How can a small helical protein grip a surface made mostly of loops, where aromatic and aliphatic side chains lie among acids, amides and exposed backbone? Burying nonpolar surface is favorable, but polar groups that give up their water need new partners. The target here is the Gp37 protein from Eubacteriales, and the binder is a 69-residue, three-helix minibinder.

Target sequence: MQAVSSLQKIQDWLQQLIVKEHIQLKQPQEDDQTDRYTLVAPAVHVGYIPPKGELYPQGGIRIPCLVVGTSEVSGDEDNDTMNLQITAVVWDPGIQSTIGADAPMQLSANFSGYITLLNLLDRVKLWIRREDGIAGRFHLESPVKLKTYEEQPWPYWYGYLTCTVSGIPDPETRYADALN

Starting binder: MSEAEKRAIRREFNRLMGKAVNLVMKGVEEEDFREFEEALSRAKTKEEGIEVLKAFIAKVEAKIAARAQ

Structure prediction before any mutation:
Amino acid sequence: MQAVSSLQKIQDWLQQLIVKEHIQLKQPQEDDQTDRYTLVAPAVHVGYIPPKGELYPQGGIRIPCLVVGTSEVSGDEDNDTMNLQITAVVWDPGIQSTIGADAPMQLSANFSGYITLLNLLDRVKLWIRREDGIAGRFHLESPVKLKTYEEQPWPYWYGYLTCTVSGIPDPETRYADALN
Amino acid sequence: MSEAEKRAIRREFNRLMGKAVNLVMKGVEEEDFREFEEALSRAKTKEEGIEVLKAFIAKVEAKIAARAQ
């Protein structure tokens, strides 16, 4: 199993599902502003977690996003495995994004970003657990763990899924090995 | 107020809000949280919100420091 190629296949798969399911999340229009944003499909990136709160230059990956990476790739004669990590980064200031200064400020409304993060990760977790496999090429080999970062750089919220996946063996190769 | 000054206020508010959020996530006394949320709900400007945030953070951090001794 080639790590970069596998991550790119998973990246493309996630992008297709985001589009198919019409996932849209808040993207800040300007740095540090909580009251101006657009709704966009989350970007999907391989191996890189964007810096806290900064928007990328033109053409770069922007928050909200999913980041697909691995901590370890292992293999044996018949089975290659990869420790998959899918990190989600969302921007959600909650009600603090009200236009005009007349609306009351509320800390409890600022926790809606935690819910936004969990809902995104739960959606991705459901995709990973489908019986038809991951990107048509990988099988889930472990439970999917969902964790959030211990500290959150409000109004950005970070969390991740981890699991182990294996490649789908070539049927002709697997059959030939079994005849030995 | 200049755009630079407005941006500085937004940055400070966001920074303090982030500290408050993380303190609440680690656990705070229910009375302190309720008092803070009520005070924050009465703020009319981000400058007023900054002062509410500072007071809350200082209070909670002082309690944490007292427990560590």

The structures and the effect of every mutation are computed predictions, not measurements. Each step mutates the incumbent, the best design so far, and is compared with it.

Q: Is K46M, in the binder's third helix, likely to gain or lose affinity for the target?

A: Likely neither. Lys46 only grazes the target's Thr34 and Met105, whereas methionine rests against Ile99 and Met105. A nonpolar chain suits these neighbors, but the binder's Phe13 loses its own contact with Met105, perhaps offsetting the benefit. The starting design remains the incumbent.

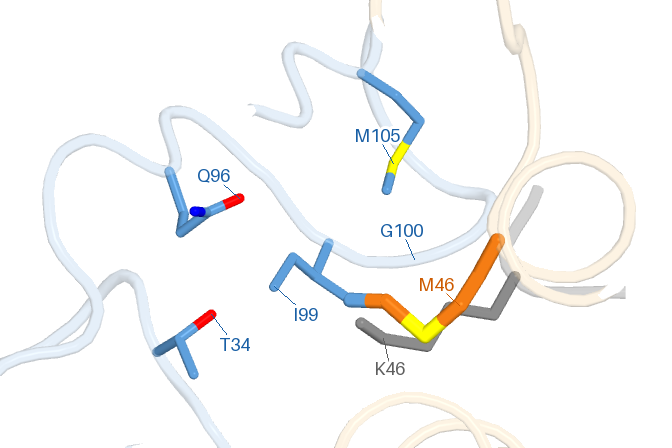
K46M near the target's Thr34, Ile99 and Met105, with the old side chain gray, the new one orange and target residues blue. Throughout, dashed lines are the polar contacts of just the one model drawn; the text follows the consensus of the predictions, so the two can differ.

Q: Are R10T in the first helix and E37Y in the second likely to harm binding?

A: Yes, the pair is likely harmful and is dropped. Arg10 lies against the target's Asp32 and Gln33, and Glu37 hydrogen-bonds to its Ser108. The variant cannot be placed reliably on the target. Shortening the arginine or replacing the acid with a bulky ring could each be responsible.

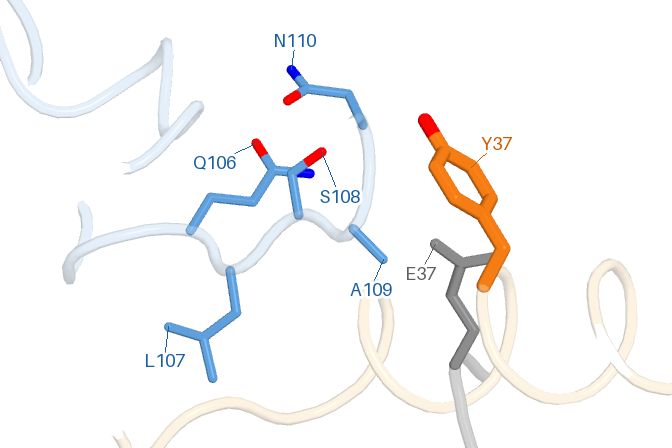
E37Y beside the target's Leu107, Ser108 and Ala109.

Q: Would the K46Y variant be expected to bind less well than the incumbent?

A: No, about as well. Tyrosine turns the lysine's glancing touch into packing against the target's Met105, a reasonable partner for a ring. As with methionine, though, the binder's Phe13 loses that same partner. The incumbent stays.

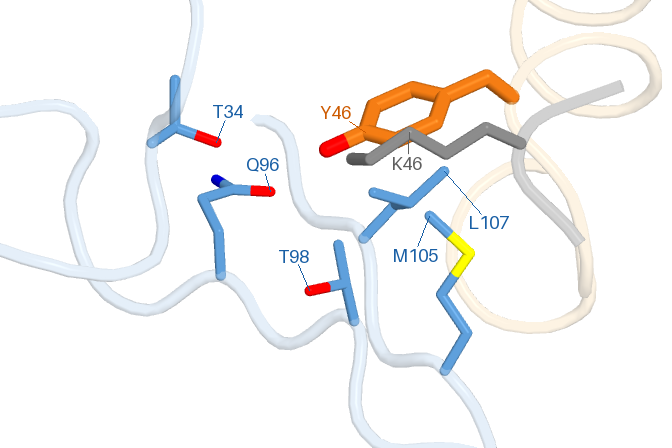
K46Y with the target's Thr34, Met105 and Leu107.

Q: Could you say whether G49L, in the third helix, is likely to hurt the interaction?

A: Yes, it likely hurts, and glycine is kept. Gly49 has no lasting contact with the target, and the leucine variant has no dependable docked arrangement, so contacts offer no explanation. There may simply be too little room for a large side chain.

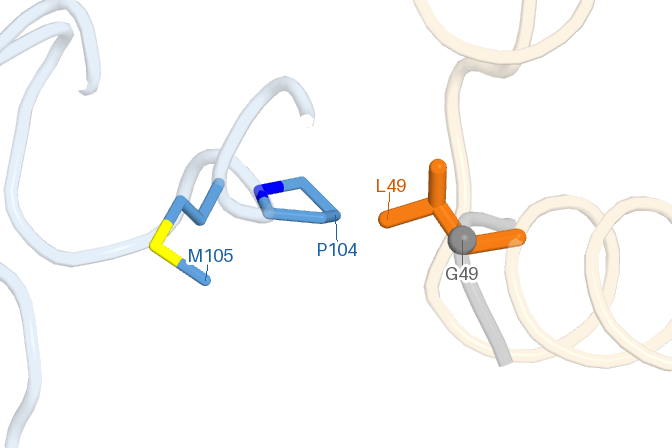
G49L near the target's Pro104 and Met105.

Q: Are K26S in the first helix and E37D in the second, taken together, predicted to harm or help the complex?

A: Neither; they are roughly neutral and are not retained. Serine gives up Lys26's salt bridge to the target's Glu151. The shorter Asp37 trades a hydrogen bond to the target's Ser108 for one to the backbone of Ala109, which it also leans on. The salt bridge seems dispensable, although the two effects could be cancelling.

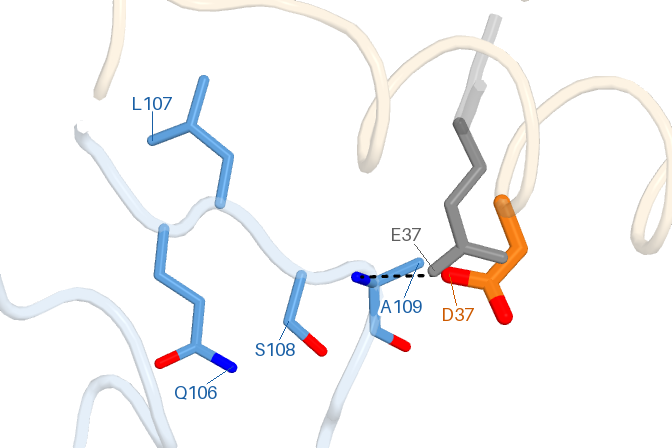
E37D alongside the target's Ser108 and Ala109.

Q: Is M25L, in the first helix, likely to gain or lose affinity?

A: Likely to gain, and this variant becomes the incumbent. Met25 packs against the target's Phe111, while leucine meets Gln152 instead. Elsewhere, the binder's Leu40 reaches the target's Ala109, and its Ser41 forms a backbone-to-backbone hydrogen bond with Leu107. The less flexible leucine may help both helices settle against the loops.

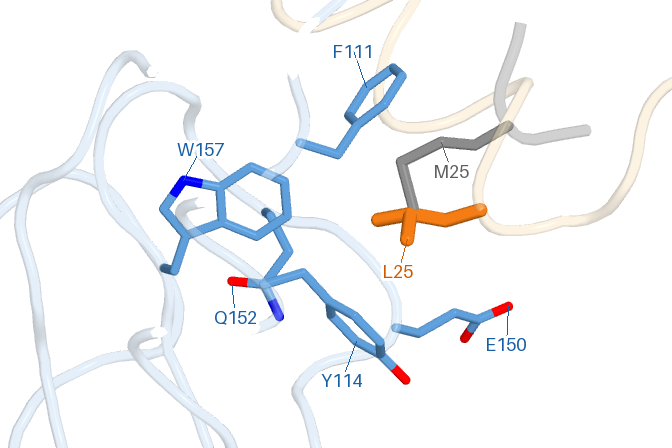
M25L among the target's Phe111, Tyr114, Gln152 and Trp157.

Q: Is L40F, in the second helix, likely to be harmful to binding?

A: No, likely neutral. Leucine and phenylalanine both cover the target's Leu107, Ser108 and Ala109. The ring finds no new partner, suggesting that leucine already supplies enough nonpolar surface. Leu40 stays.

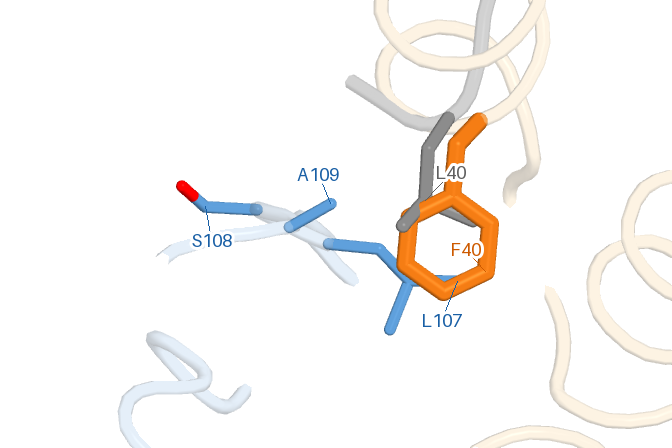
L40F against the target's Leu107, Ser108 and Ala109.

Q: Would G18A, in the first helix, be expected to bind less well than the incumbent?

A: No, it is predicted to bind better and is carried forward. Gly18 merely brushes the target's Gln152 and Trp154, but alanine sets a methyl group against the tryptophan. It probably fills a small gap, and alanine also favors a helix more than glycine does. The binder's Lys46 gains a hydrogen bond to the target's Thr34, while Ser41 loses its backbone bond.

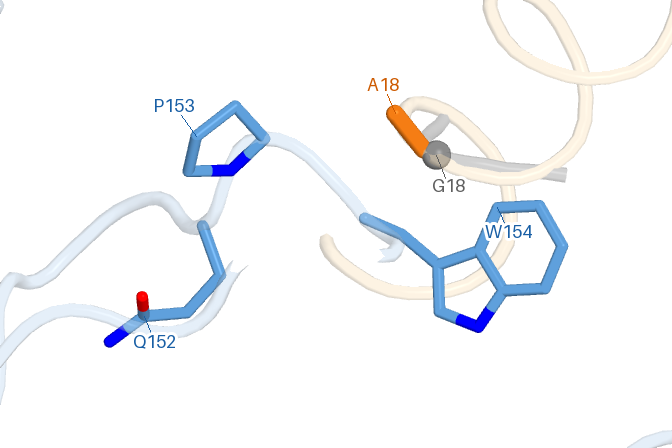
G18A next to the target's Gln152, Pro153 and Trp154.

Q: Could you say whether A18H is likely to hurt the interaction?

A: Yes, it likely does, so alanine remains. Histidine hydrogen-bonds to the backbone of the target's Gln152 and touches Pro153, but gives up alanine's packing on Trp154. The binder's Phe13 loses Trp154 too. A new polar bond apparently cannot make up for a poorer fit around the tryptophan.

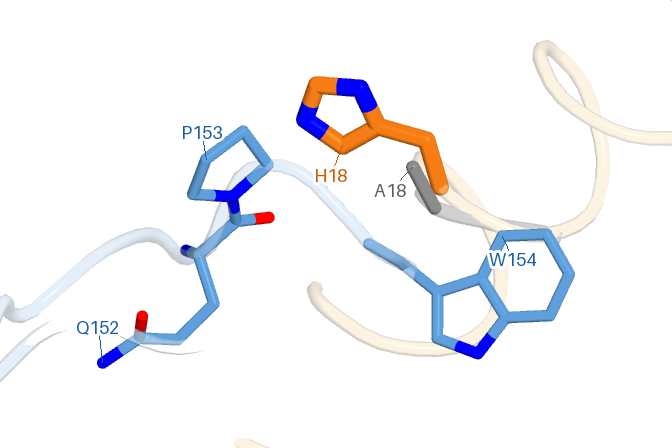
A18H with the target's Gln152, Pro153 and Trp154.

Q: Are N14F in the first helix and K46Y in the third predicted to harm or help the complex?

A: To help, and both join the incumbent. Asn14 touches the target's Trp154 and hydrogen-bonds to the backbone of Asp32. Phenylalanine spreads across Asp32, Gln33, Thr34, Trp154 and Pro155, bridging two loops, while the binder's Arg10 now bonds to the Asp32 backbone. Tyr46 keeps the lysine's contact with the target's Met105 but loses its bond to Thr34. The earlier neutrality of K46Y points toward Phe14, but that was in a different background, so the credit belongs to the pair.

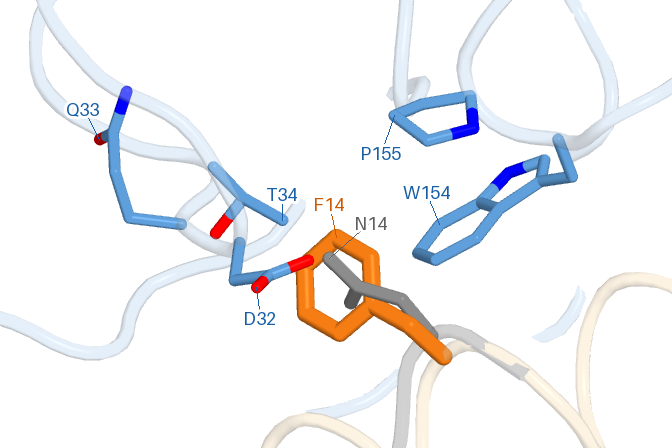
N14F amid the target's Asp32, Gln33, Thr34, Trp154 and Pro155.

Q: Is a variant with V21L in the first helix and F33R in the second likely to gain or lose affinity?

A: Likely to lose a great deal, and it is discarded. Leucine keeps valine's aromatic partners on the target, Phe111, Trp154 and Trp157. Arginine abandons Phe33's contact with the target's Ala109 and only skims Phe111, and the binder's Glu37 also leaves Ala109. The new charge is the more obvious suspect, but this step cannot separate the two.

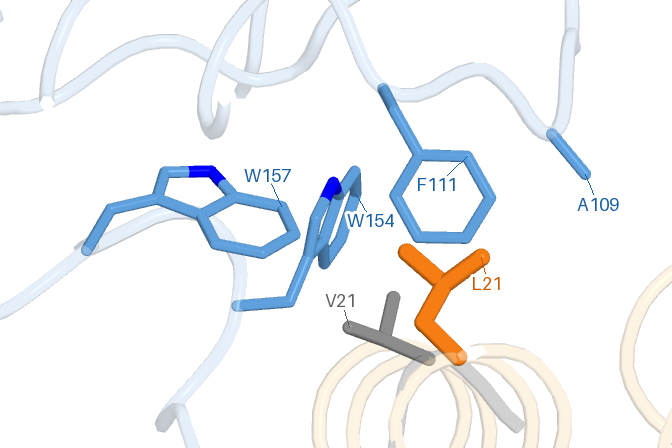
V21L facing the target's Phe111, Trp154 and Trp157.

Q: Are M17Y and L25F, both in the first helix, likely to be harmful to binding?

A: Yes, likely very harmful, and neither is kept. Met17 nestles against the target's Phe111 and Trp154, and Leu25 against Tyr114 and Gln152. With both replaced, the binder has no trustworthy position on the target. Rigid rings may overcrowd this face, though either mutation could be the cause.

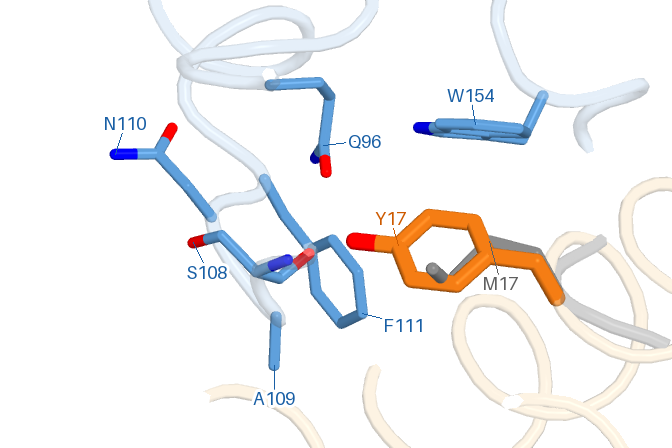
M17Y near the target's Ala109, Phe111 and Trp154, with the variant overlaid on the earlier design's pose.

Q: Would A18G, together with K54R in the third helix, be expected to bind less well than the incumbent?

A: Yes, less well, so the incumbent stands. Without the methyl group, position 18 hardly reaches the target's Trp154, and the binder's Phe13 loses that contact as well. Neither lysine nor arginine at 54 holds on to the target. K54R is not tested alone, but the result mirrors the earlier gain from G18A.

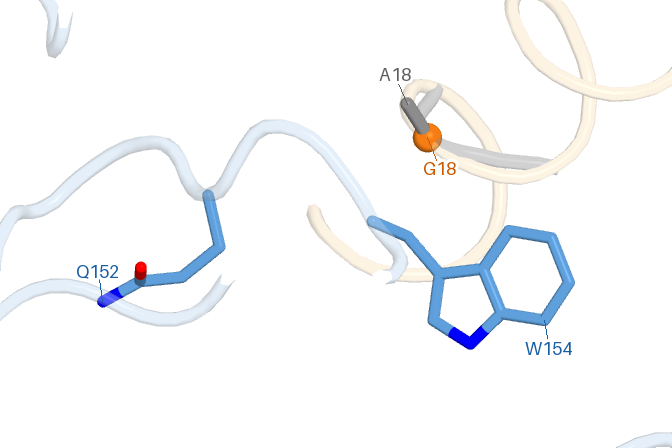
A18G beside the target's Gln152 and Trp154.

Q: Could you say whether V21L alone is likely to hurt the interaction?

A: No, the interaction probably stays the same. Leucine again meets the target's Phe111, Trp154 and Trp157. The binder's Leu25 gains contact with Phe111, while its Phe33 and Glu37 slip off Ala109. The aromatic cluster seems to accept either aliphatic side chain, and Val21 is kept.

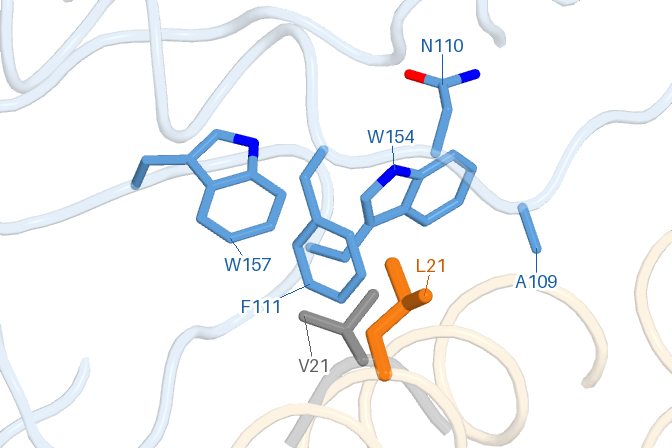
V21L with the target's Ala109, Phe111, Trp154 and Trp157.

Q: Is F33R alone predicted to harm or help the complex?

A: To harm it greatly, so Phe33 stays. Arginine lies against the target's Phe111 in place of Ala109, and the binder's Glu37 loses Ala109 too. This mutation is enough to account for the earlier loss with V21L. Because V21L alone removes the same Ala109 contacts harmlessly, the likelier cause is a charge in nonpolar surroundings, or the loss of the ring's support within the binder.

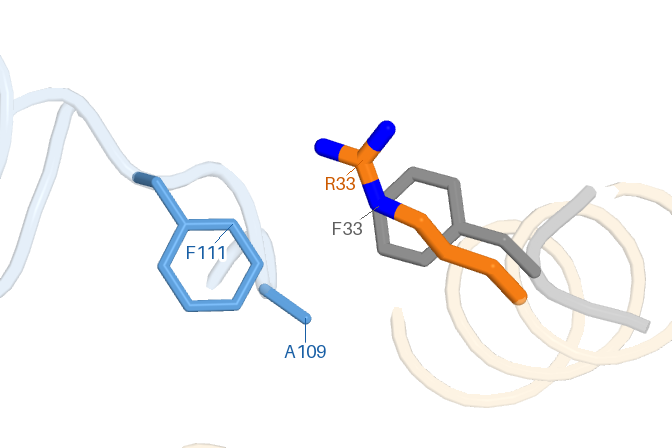
F33R near the target's Ala109 and Phe111.

The best design carries N14F, G18A, M25L and K46Y. It is predicted to bind far better than the starting design, with a confidently modelled interface.

Final binder: MSEAEKRAIRREFFRLMAKAVNLVLKGVEEEDFREFEEALSRAKTYEEGIEVLKAFIAKVEAKIAARAQ

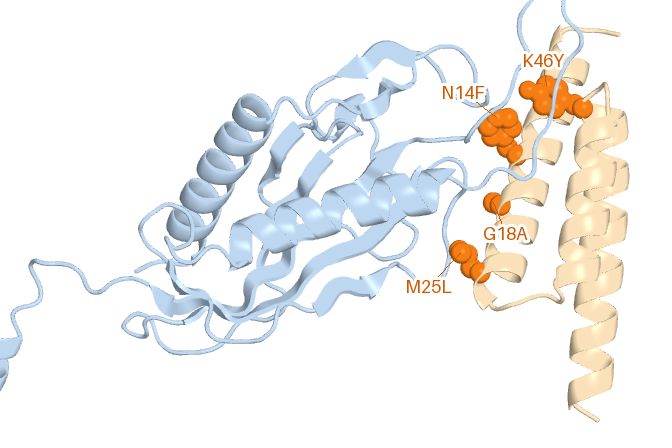
The final complex, with the target pale blue, the binder pale orange and the side chains that differ from the start as orange spheres.

The predictions favor a closely fitted nonpolar face on the first helix, centered on the target's Trp154 and Phe111. On the binder, that means alanine at 18, valine or leucine at 21, leucine at 25, the original Phe13 and Met17, and Phe14 in company with Tyr46. Around this face, Arg10 and Arg11 engage the target's Asp32, and Asn22 bonds to the backbone of Gln152. The second helix covers the target's loop from Leu107 to Ala109, with phenylalanine favored at 33 and either leucine or phenylalanine at 40. Position 46 tolerates lysine, methionine or tyrosine.

The predictions disfavor arginine at 33, glycine or histidine at 18, leucine at 49, and the pairs R10T with E37Y and M17Y with L25F. Overall, they favor side chains sized to the space around the target's rings over added bulk or a polar contact won at the expense of that packing.